# Editing a minibinder against a DUF1579 domain-containing protein

The target is a DUF1579 domain-containing protein from Alteromonadales.

Target sequence: MKVWLVISILFFSCNSLAKCEDQGFRQFDFWLGDWSVTSVGGLESGRNRITREYDGCVIKESYTTELGYRGESINIYDASTHRWHQTWVDNSGLLLRLDGEFHEGKMVLQGDRKNAAGIKVTDKITWTANPDGTVRQVWLSKQGAEKWQIVFDGLYKKETEK

Starting binder sequence: MSKFENYSPRGKALFKKFKKMLEEFLEKFPFAPLARYLLRNLDEYPEEELEKIFKKFKKYKKEIEKENKELDEE

A model of the two together, with the target as the first chain:
């Protein structure tokens, strides 16, 4: 009497989910580098160092200016929601918590806070990757239902490597 | 440390003018962190730097006001 054994071979596809390999984690890579940042009008002349941290899972910003204004941000893609988060802090006492998405060469992050008078303020910051390898950063703010105001408009140019 | 008391009479006049201009600017644009930082620390700059910063701030103020006017017209 022959007994037929059916052997079921389970193939597990080991998806590469370790070390932040989802393509979403690379959406802000256009911002990596050591940059010279100049605002419209030329008042702000700063250096912004943007690095990969924590095995490529985090993009960190370290911003300094000749005037003494400086700040840092930590940025991460949340694969569970497909959205980006930034926390910004600086020596003017500003805290930003921004969330948003990358789309067609633009990173758009937005968040709400309250000012000292208890009024809601919305911040929206857009980073645009230009074809020439520069980055434009435009920061808009508004109070309540008022119109948007541009509070920063700057151009990033790579520092020359030596 | 504040450097204001060591400014010349011309430097003190410039400081007061610049401070007033920063205060008025921040009434319109209360969220500009560089302008907030400048106002908070204005007396920490040497007098010769203060004049250079003031000239740059006037250009910046013009350009930001222009960009915001254009934004409103969209």
């Amino acid at each position: 009497m022959k007994v037929w054994l059916v052997i079921s071979i389970l193939f597990f596809s080991c998806n590469s989910l370790a070390k932040c390999e989802d393509q979403g984690f690379r959406q802000f890579d256009f911002w990596l580098g050591d940059w010279s940042v100049t605002s419209v009008g030329g008042l702000e002349s700063g250096r912004n160092r943007i690095t990969r941290e924590y095995d490529g899972c985090v993009i960190k910003e370290s911003y300094t200016t000749e005037l003494g204004y400086r700040g840092e941000s930590i940025n991460i893609y949340d694969a569970s929601t497909h959205r980006w988060h930034q926390t910004w802090v600086d020596n003017s006492g500003l805290l930003l918590r921004l969330d948003g998405e990358f789309h067609e060469g633009k990173m758009v992050l937005q968040g709400d806070r309250k000012n000292a008078a208890g009024i809601k303020v919305t911040d929206k910051i857009t980073w645009t990757a230009n074809p020439d390898g520069t980055v434009r950063q435009v920061w808009l703010s508004k109070q309540g239902a008022e119109k948007w105001q541009i509070v920063f408009d700057g151009l990033y140019k790579k520092e020359t490597e030596k | 440390m504040s450097k204001f008391e060591n400014y010349s009479p011309r430097g003190k006049a410039l400081f007061k003018k610049f401070k007033k201009m920063l205060e008025e600017f921040l009434e319109k644009f209360p969220f500009a962190p560089l302008a907030r930082y400048l106002l908070r620390n204005l007396d920490e700059y040497p007098e010769e730097e203060l004049e250079k910063i003031f000239k740059k701030f006037k250009k910046y103020k013009k350009e930001i006001e222009k960009e915001n006017k254009e934004l409103d017209e969209e």

Every structure, gain, loss and neutral result described here is computed rather than measured.

## Round 1: L34I and D72N

Binder L34, in helix 2, rests against target L43, E44, L67 and Y69. Binder D72, in helix 3, grazes target K147 and W148.

The edited design is predicted to bind better and becomes the running best. I34 keeps the same neighbours, N72 settles against target K147, and binder Y60 trades a hydrogen bond to the target V151 backbone for contact with target E44. Isoleucine may fit this largely hydrophobic patch better, but neither edit can be credited alone.

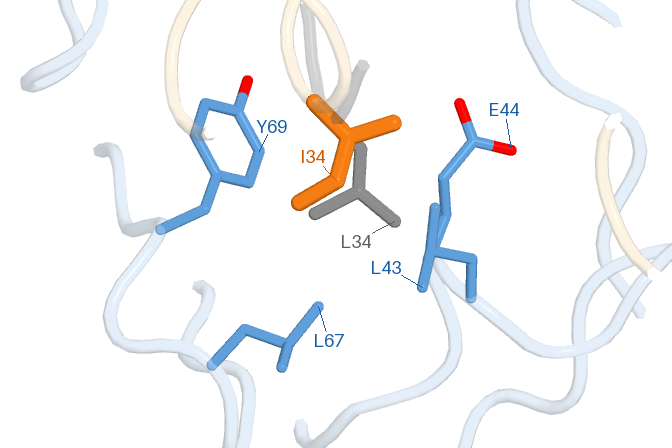
L34I beside target L43, E44, L67 and Y69, with the old side chain gray, the new one orange and target residues blue. These views use one predicted model apiece and draw its polar contacts as dashes; the discussion ignores those that don't recur across predictions.

## Round 2: R40L and Y60L

Binder R40, in helix 2, hydrogen-bonds to the backbone of target S92. Binder Y60, in helix 3, lies against target L43 and E44.

This pair is predicted to bind worse than the running best and is dropped. L40 makes no lasting contact, and L60 only brushes target S39 and L43. Leucine has neither arginine's hydrogen-bonding tip nor tyrosine's reach, so either loss could matter.

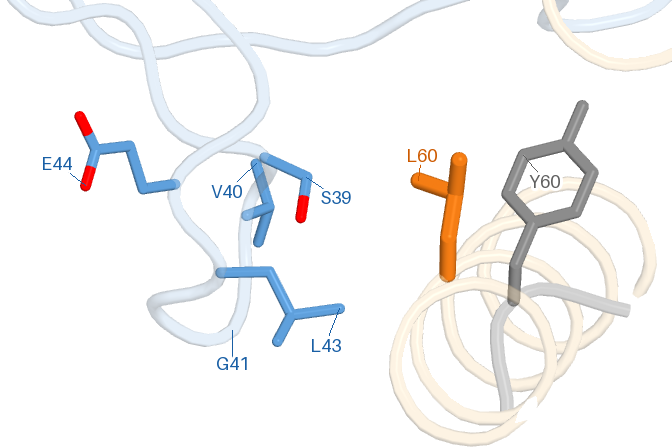
Y60L with target S39, V40, G41, L43 and E44.

## Round 3: L38Q and E63Q

Binder L38, in helix 2, touches target L43, while binder E63, in helix 3, meets target G41.

The result is predicted to bind far worse, so the running best stands. Q38 only skims target L43 and L67, whereas Q63 contacts target V40 and G41. A polar amide beside the target's leucines is a plausible cause, though the edits are not separated.

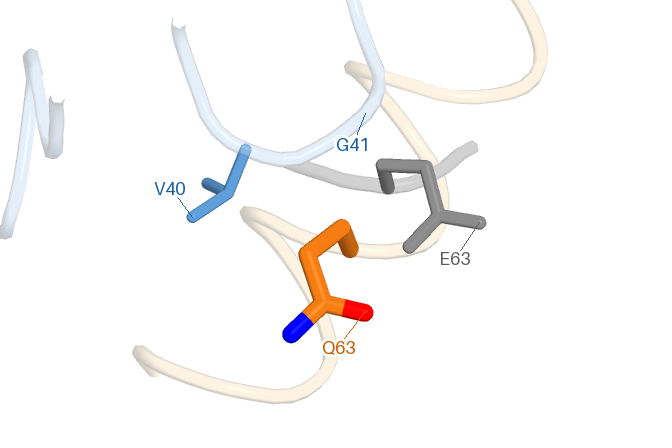
E63Q with target V40 and G41.

## Round 4: L71W

Late in helix 3, binder L71 sits against target W148 and I150.

With tryptophan, the design is predicted to bind about as well, and leucine stays. W71 keeps target I150 and exchanges target W148 for L140, apparently an even trade of hydrophobic contacts.

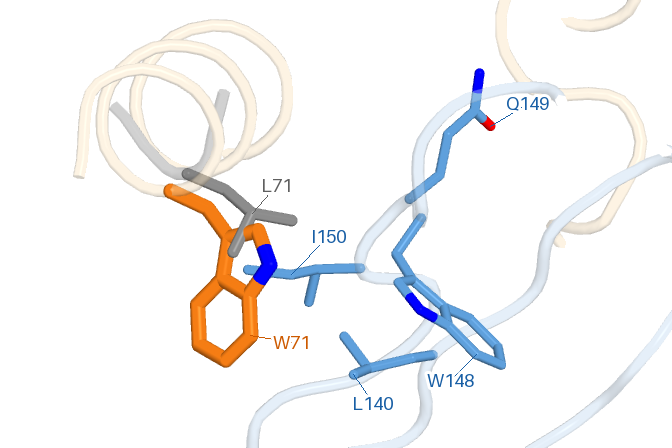
L71W with target L140, W148, Q149 and I150.

## Round 5: Y37I and I53K

Binder Y37, in helix 2, lies along target G68, Y69 and N91 and hydrogen-bonds to the G68 backbone. Binder I53, in helix 3, touches target L67.

The variant is predicted to bind worse and is set aside. I37 touches target Y69, N91 and S92 but loses G68. K53 keeps target L67 and bonds to the target E66 backbone, while binder Y45 loses its bond to the target L67 backbone. The lost hydrogen bonds may outweigh the gain.

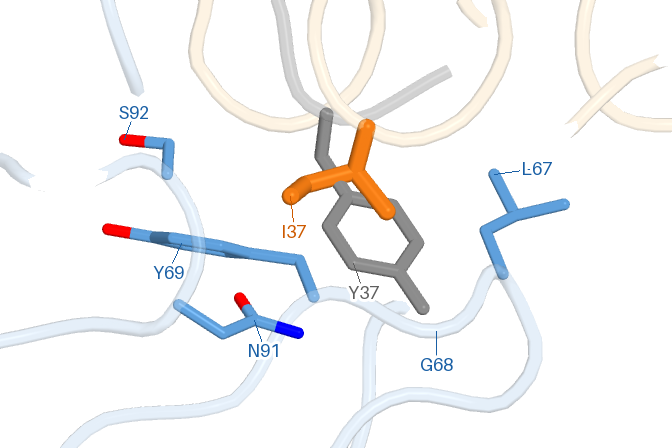
Y37I with target L67, G68, Y69, N91 and S92.

## Round 6: E67D

Binder E67, in helix 3, contacts target V40, I150 and the similarly charged D153.

Predicted binding is about the same, and the edit is not kept. The shorter D67 only grazes target V40 and I150. Reduced repulsion from target D153 may offset the lost packing.

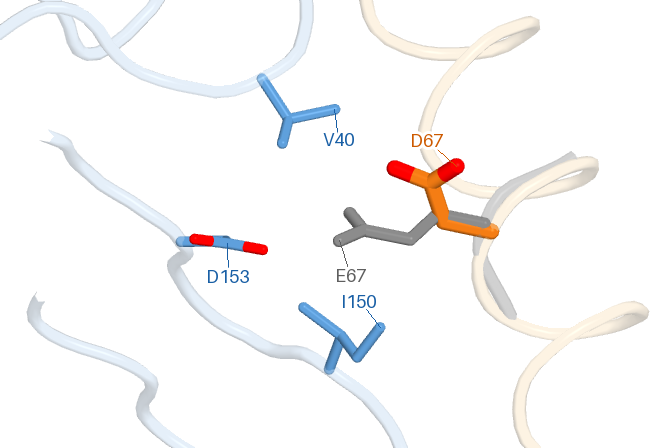
E67D with target V40, I150 and D153.

## Round 7: E67Q

The same binder glutamate, beside target V40, I150 and D153, now becomes a neutral amide of similar length.

This design is predicted to bind much like the running best, which stays. Q67 retains target V40 and I150 and hydrogen-bonds to D153. Replacing repulsion with a hydrogen bond looks favorable, and the contacts do not explain why no gain follows.

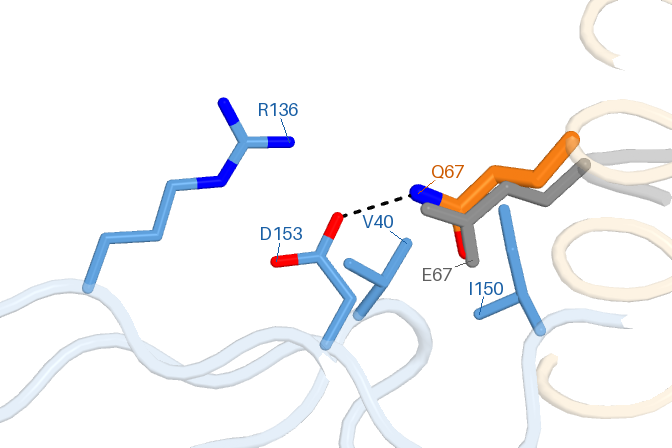
E67Q with target V40, R136, I150 and D153.

## Round 8: Y60F

This edit removes the hydroxyl from binder Y60, which rests on target L43 and E44.

Little changes in predicted binding, so tyrosine remains. F60 holds the same neighbours and adds target G41, suggesting that the ring matters more than the hydroxyl.

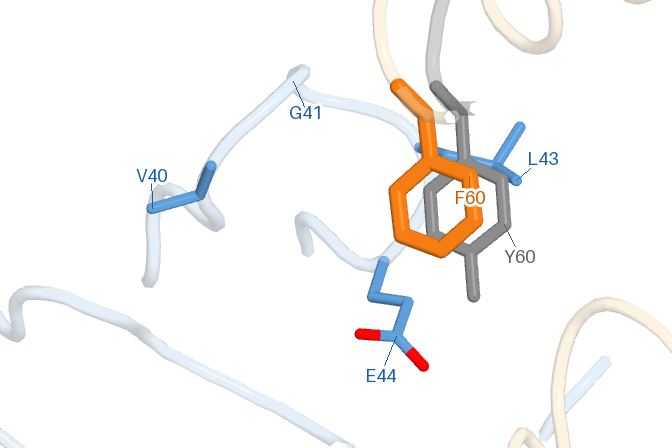
Y60F with target V40, G41, L43 and E44.

## Round 9: L38F

Binder L38, against target L43, becomes a larger aromatic residue.

The design is predicted to bind worse, and leucine is retained. F38 touches target L67 instead, and binder I34 loses target E44 and L67. Hydrophobicity alone seems insufficient, since the ring probably disturbs the neighbouring fit.

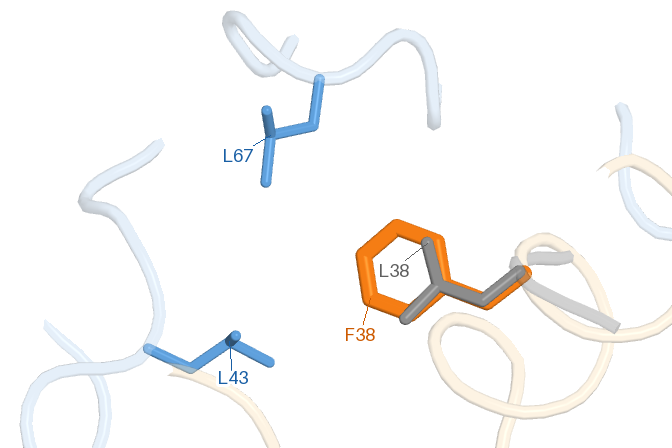
L38F with target L43 and L67.

## Round 10: Y60D

A short, acidic side chain replaces binder Y60 next to target L43 and E44.

Aspartate is not carried forward, because the variant is predicted to bind worse. D60 hydrogen-bonds to target S39 and still touches L43, but loses E44. The new bond probably cannot repay removing the ring and placing a charge against leucine.

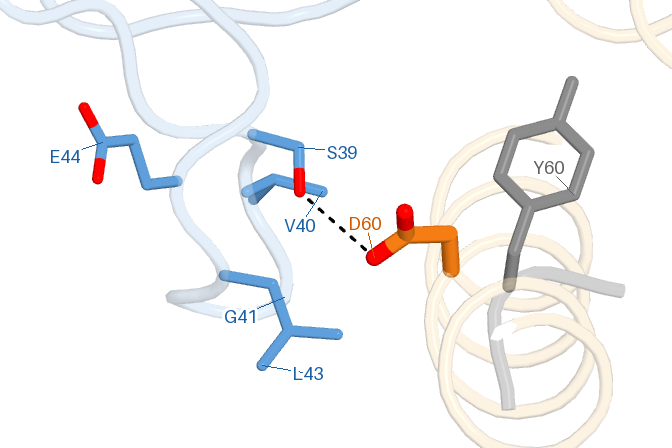
Y60D with target S39, V40, G41, L43 and E44.

## Round 11: R40N and Y60V

Binder R40, bonded to the target S92 backbone, and binder Y60, on target L43 and E44, both become smaller.

The combination is predicted to bind worse and is discarded. Neither N40 nor V60 stays in contact with the target, probably because both are too short.

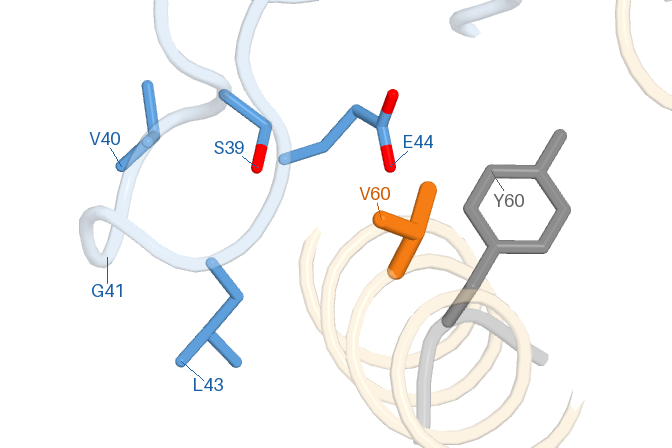
Y60V with target S39, V40, G41, L43 and E44.

## Round 12: Y37N

Binder Y37, which bonds to the target G68 backbone and touches target Y69 and N91, is now edited alone.

With asparagine, the design is predicted to bind worse, so tyrosine stays. N37 bonds to the target L67 backbone and keeps Y69, but loses G68 and N91. A different hydrogen bond apparently cannot replace tyrosine's combination of reach and flat packing surface.

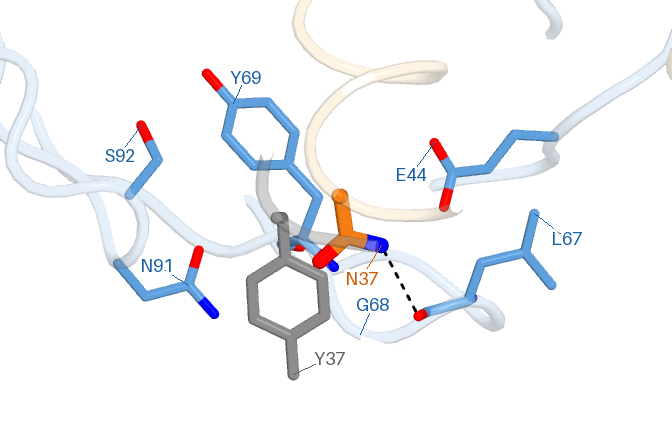
Y37N with target E44, L67, G68, Y69, N91 and S92.

## Round 13: Y60V and N72W

Binder Y60 contacts target L43 and E44, and binder N72 touches target K147.

Together the edits give a design predicted to bind worse, and neither is kept. W72 lies against target K147 and Q149 and bonds to the W148 backbone, but V60 scarcely reaches target L43, and binder I34 loses target L43 and L67. Gains at the helix end may not compensate for a looser centre.

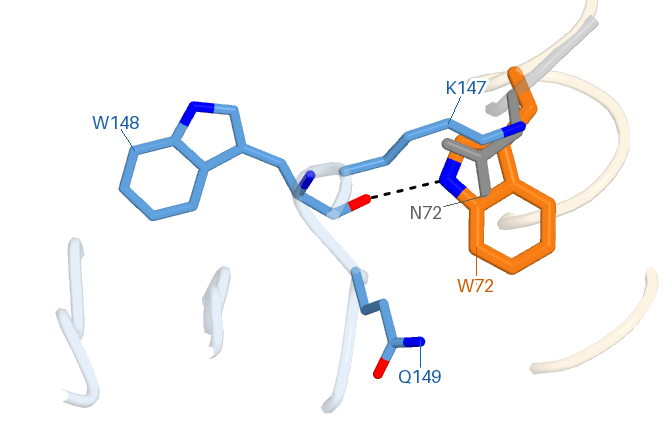
N72W with target K147, W148 and Q149.

## Round 14: R36K

Binder R36, in helix 2, makes only glancing contact with target S92 and L94.

The lysine variant is predicted to bind better and becomes the running best. K36 keeps the positive charge but has no persistent target partner, so the contacts do not explain the gain.

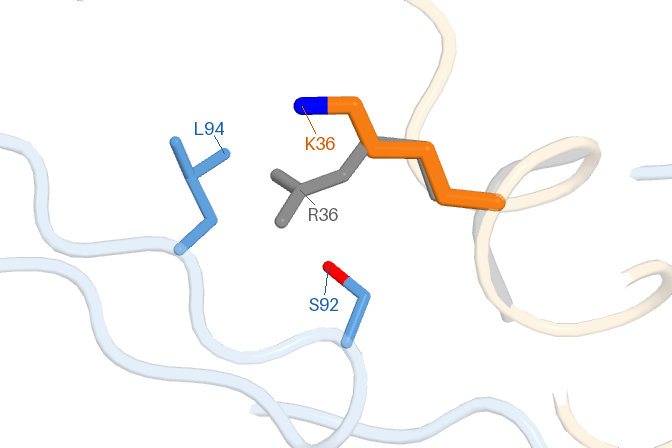
R36K with target S92 and L94.

## Round 15: F31E

Binder F31, in the loop before helix 2, touches target V121, S141, K142, Q143, Q149 and V151.

Glutamate is carried into the running best, as this design is predicted to bind better. E31 forms a salt bridge with target R113 and hydrogen bonds with target N115 and Q143, while still touching V121 and S141. A carboxylate likely suits this site because it engages polar groups that a phenyl ring cannot satisfy.

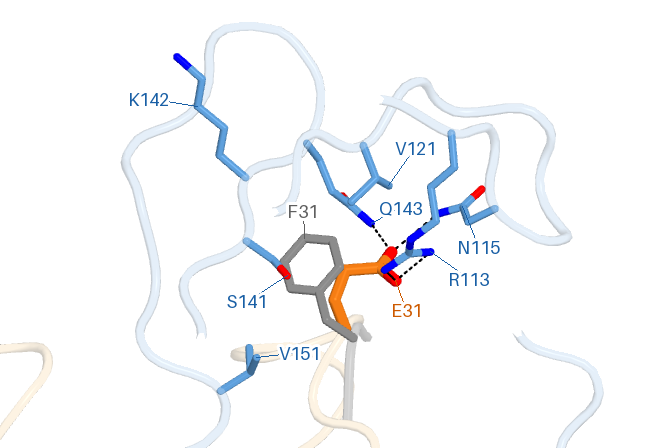
F31E with target R113, N115, V121, S141, K142, Q143 and V151.

## Round 16: I34R and E63D

Binder I34 sits among target L43, E44, L67 and Y69, and binder E63 now touches target V40.

The pair is predicted to bind worse, leaving the running best unchanged. R34 forms a salt bridge with target E44 and touches Y69 and F152, but loses L43 and L67. D63 adds a bond to the target G41 backbone. Lost hydrophobic packing may outweigh these polar gains, though either edit could be responsible.

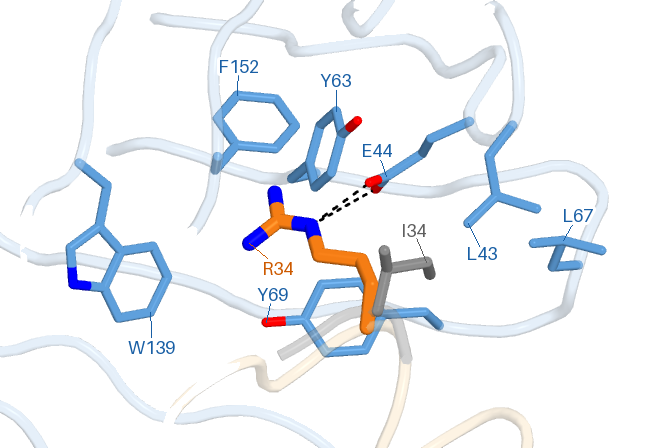
I34R with target L43, E44, Y63, L67, Y69, W139 and F152.

## Round 17: L38V and E63G

Binder L38 rests on target L43, and binder E63 on target V40.

This variant is predicted to bind worse and is not adopted. V38 shifts to target L67, which binder I34 loses, and G63 only brushes target V40 and G41. Altered packing may contribute, as may glycine's tendency to destabilize helices.

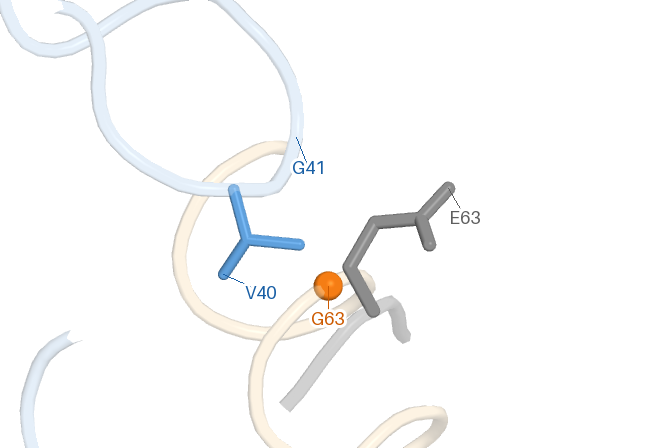
E63G with target V40 and G41.

## The final design

The overall best comes from round 15 and carries F31E, L34I, R36K and D72N. It is predicted to bind far better than the start, with a confidently modelled interface.

Final binder sequence: MSKFENYSPRGKALFKKFKKMLEEFLEKFPEAPIAKYLLRNLDEYPEEELEKIFKKFKKYKKEIEKENKELNEE

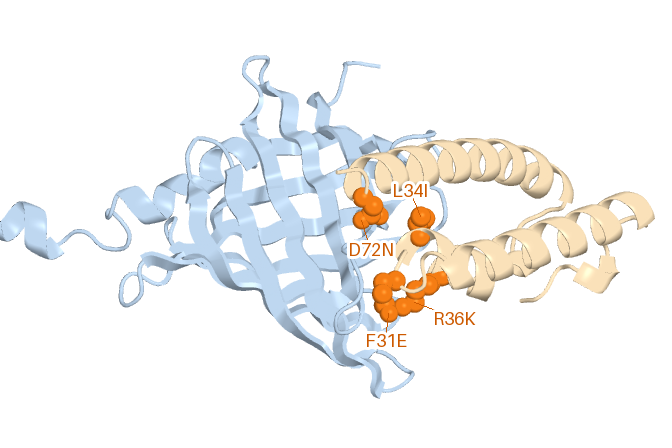
The final complex, with the target pale blue, the binder pale orange and side chains that differ from the start as orange spheres.

## What this target wants from a binder

The predictions favor well-fitted aliphatic side chains against the patch formed by target L43, L67 and Y69: isoleucine at binder position 34 and leucine at 38. They also favor aromatic rings nearby, with tyrosine at binder 37 reaching the target G68 backbone, and tyrosine or phenylalanine at binder 60 covering target L43. At binder 31 they prefer glutamate, facing target R113, N115 and Q143.

Lysine is favored at binder 36 for unclear reasons, while positions 67 and 71 tolerate the replacements tried. Binder positions 34, 40, 53, 63 and 72 change only in pairs, so their individual preferences are less certain.

On the binder, the predictions argue against removing the rings at 37 and 60 or placing phenylalanine at 38. More tentatively, they disfavor glutamine or valine at 38 and arginine at 34. Around the hydrophobic patch, they favor preserving packing over trading it for a new hydrogen bond or salt bridge.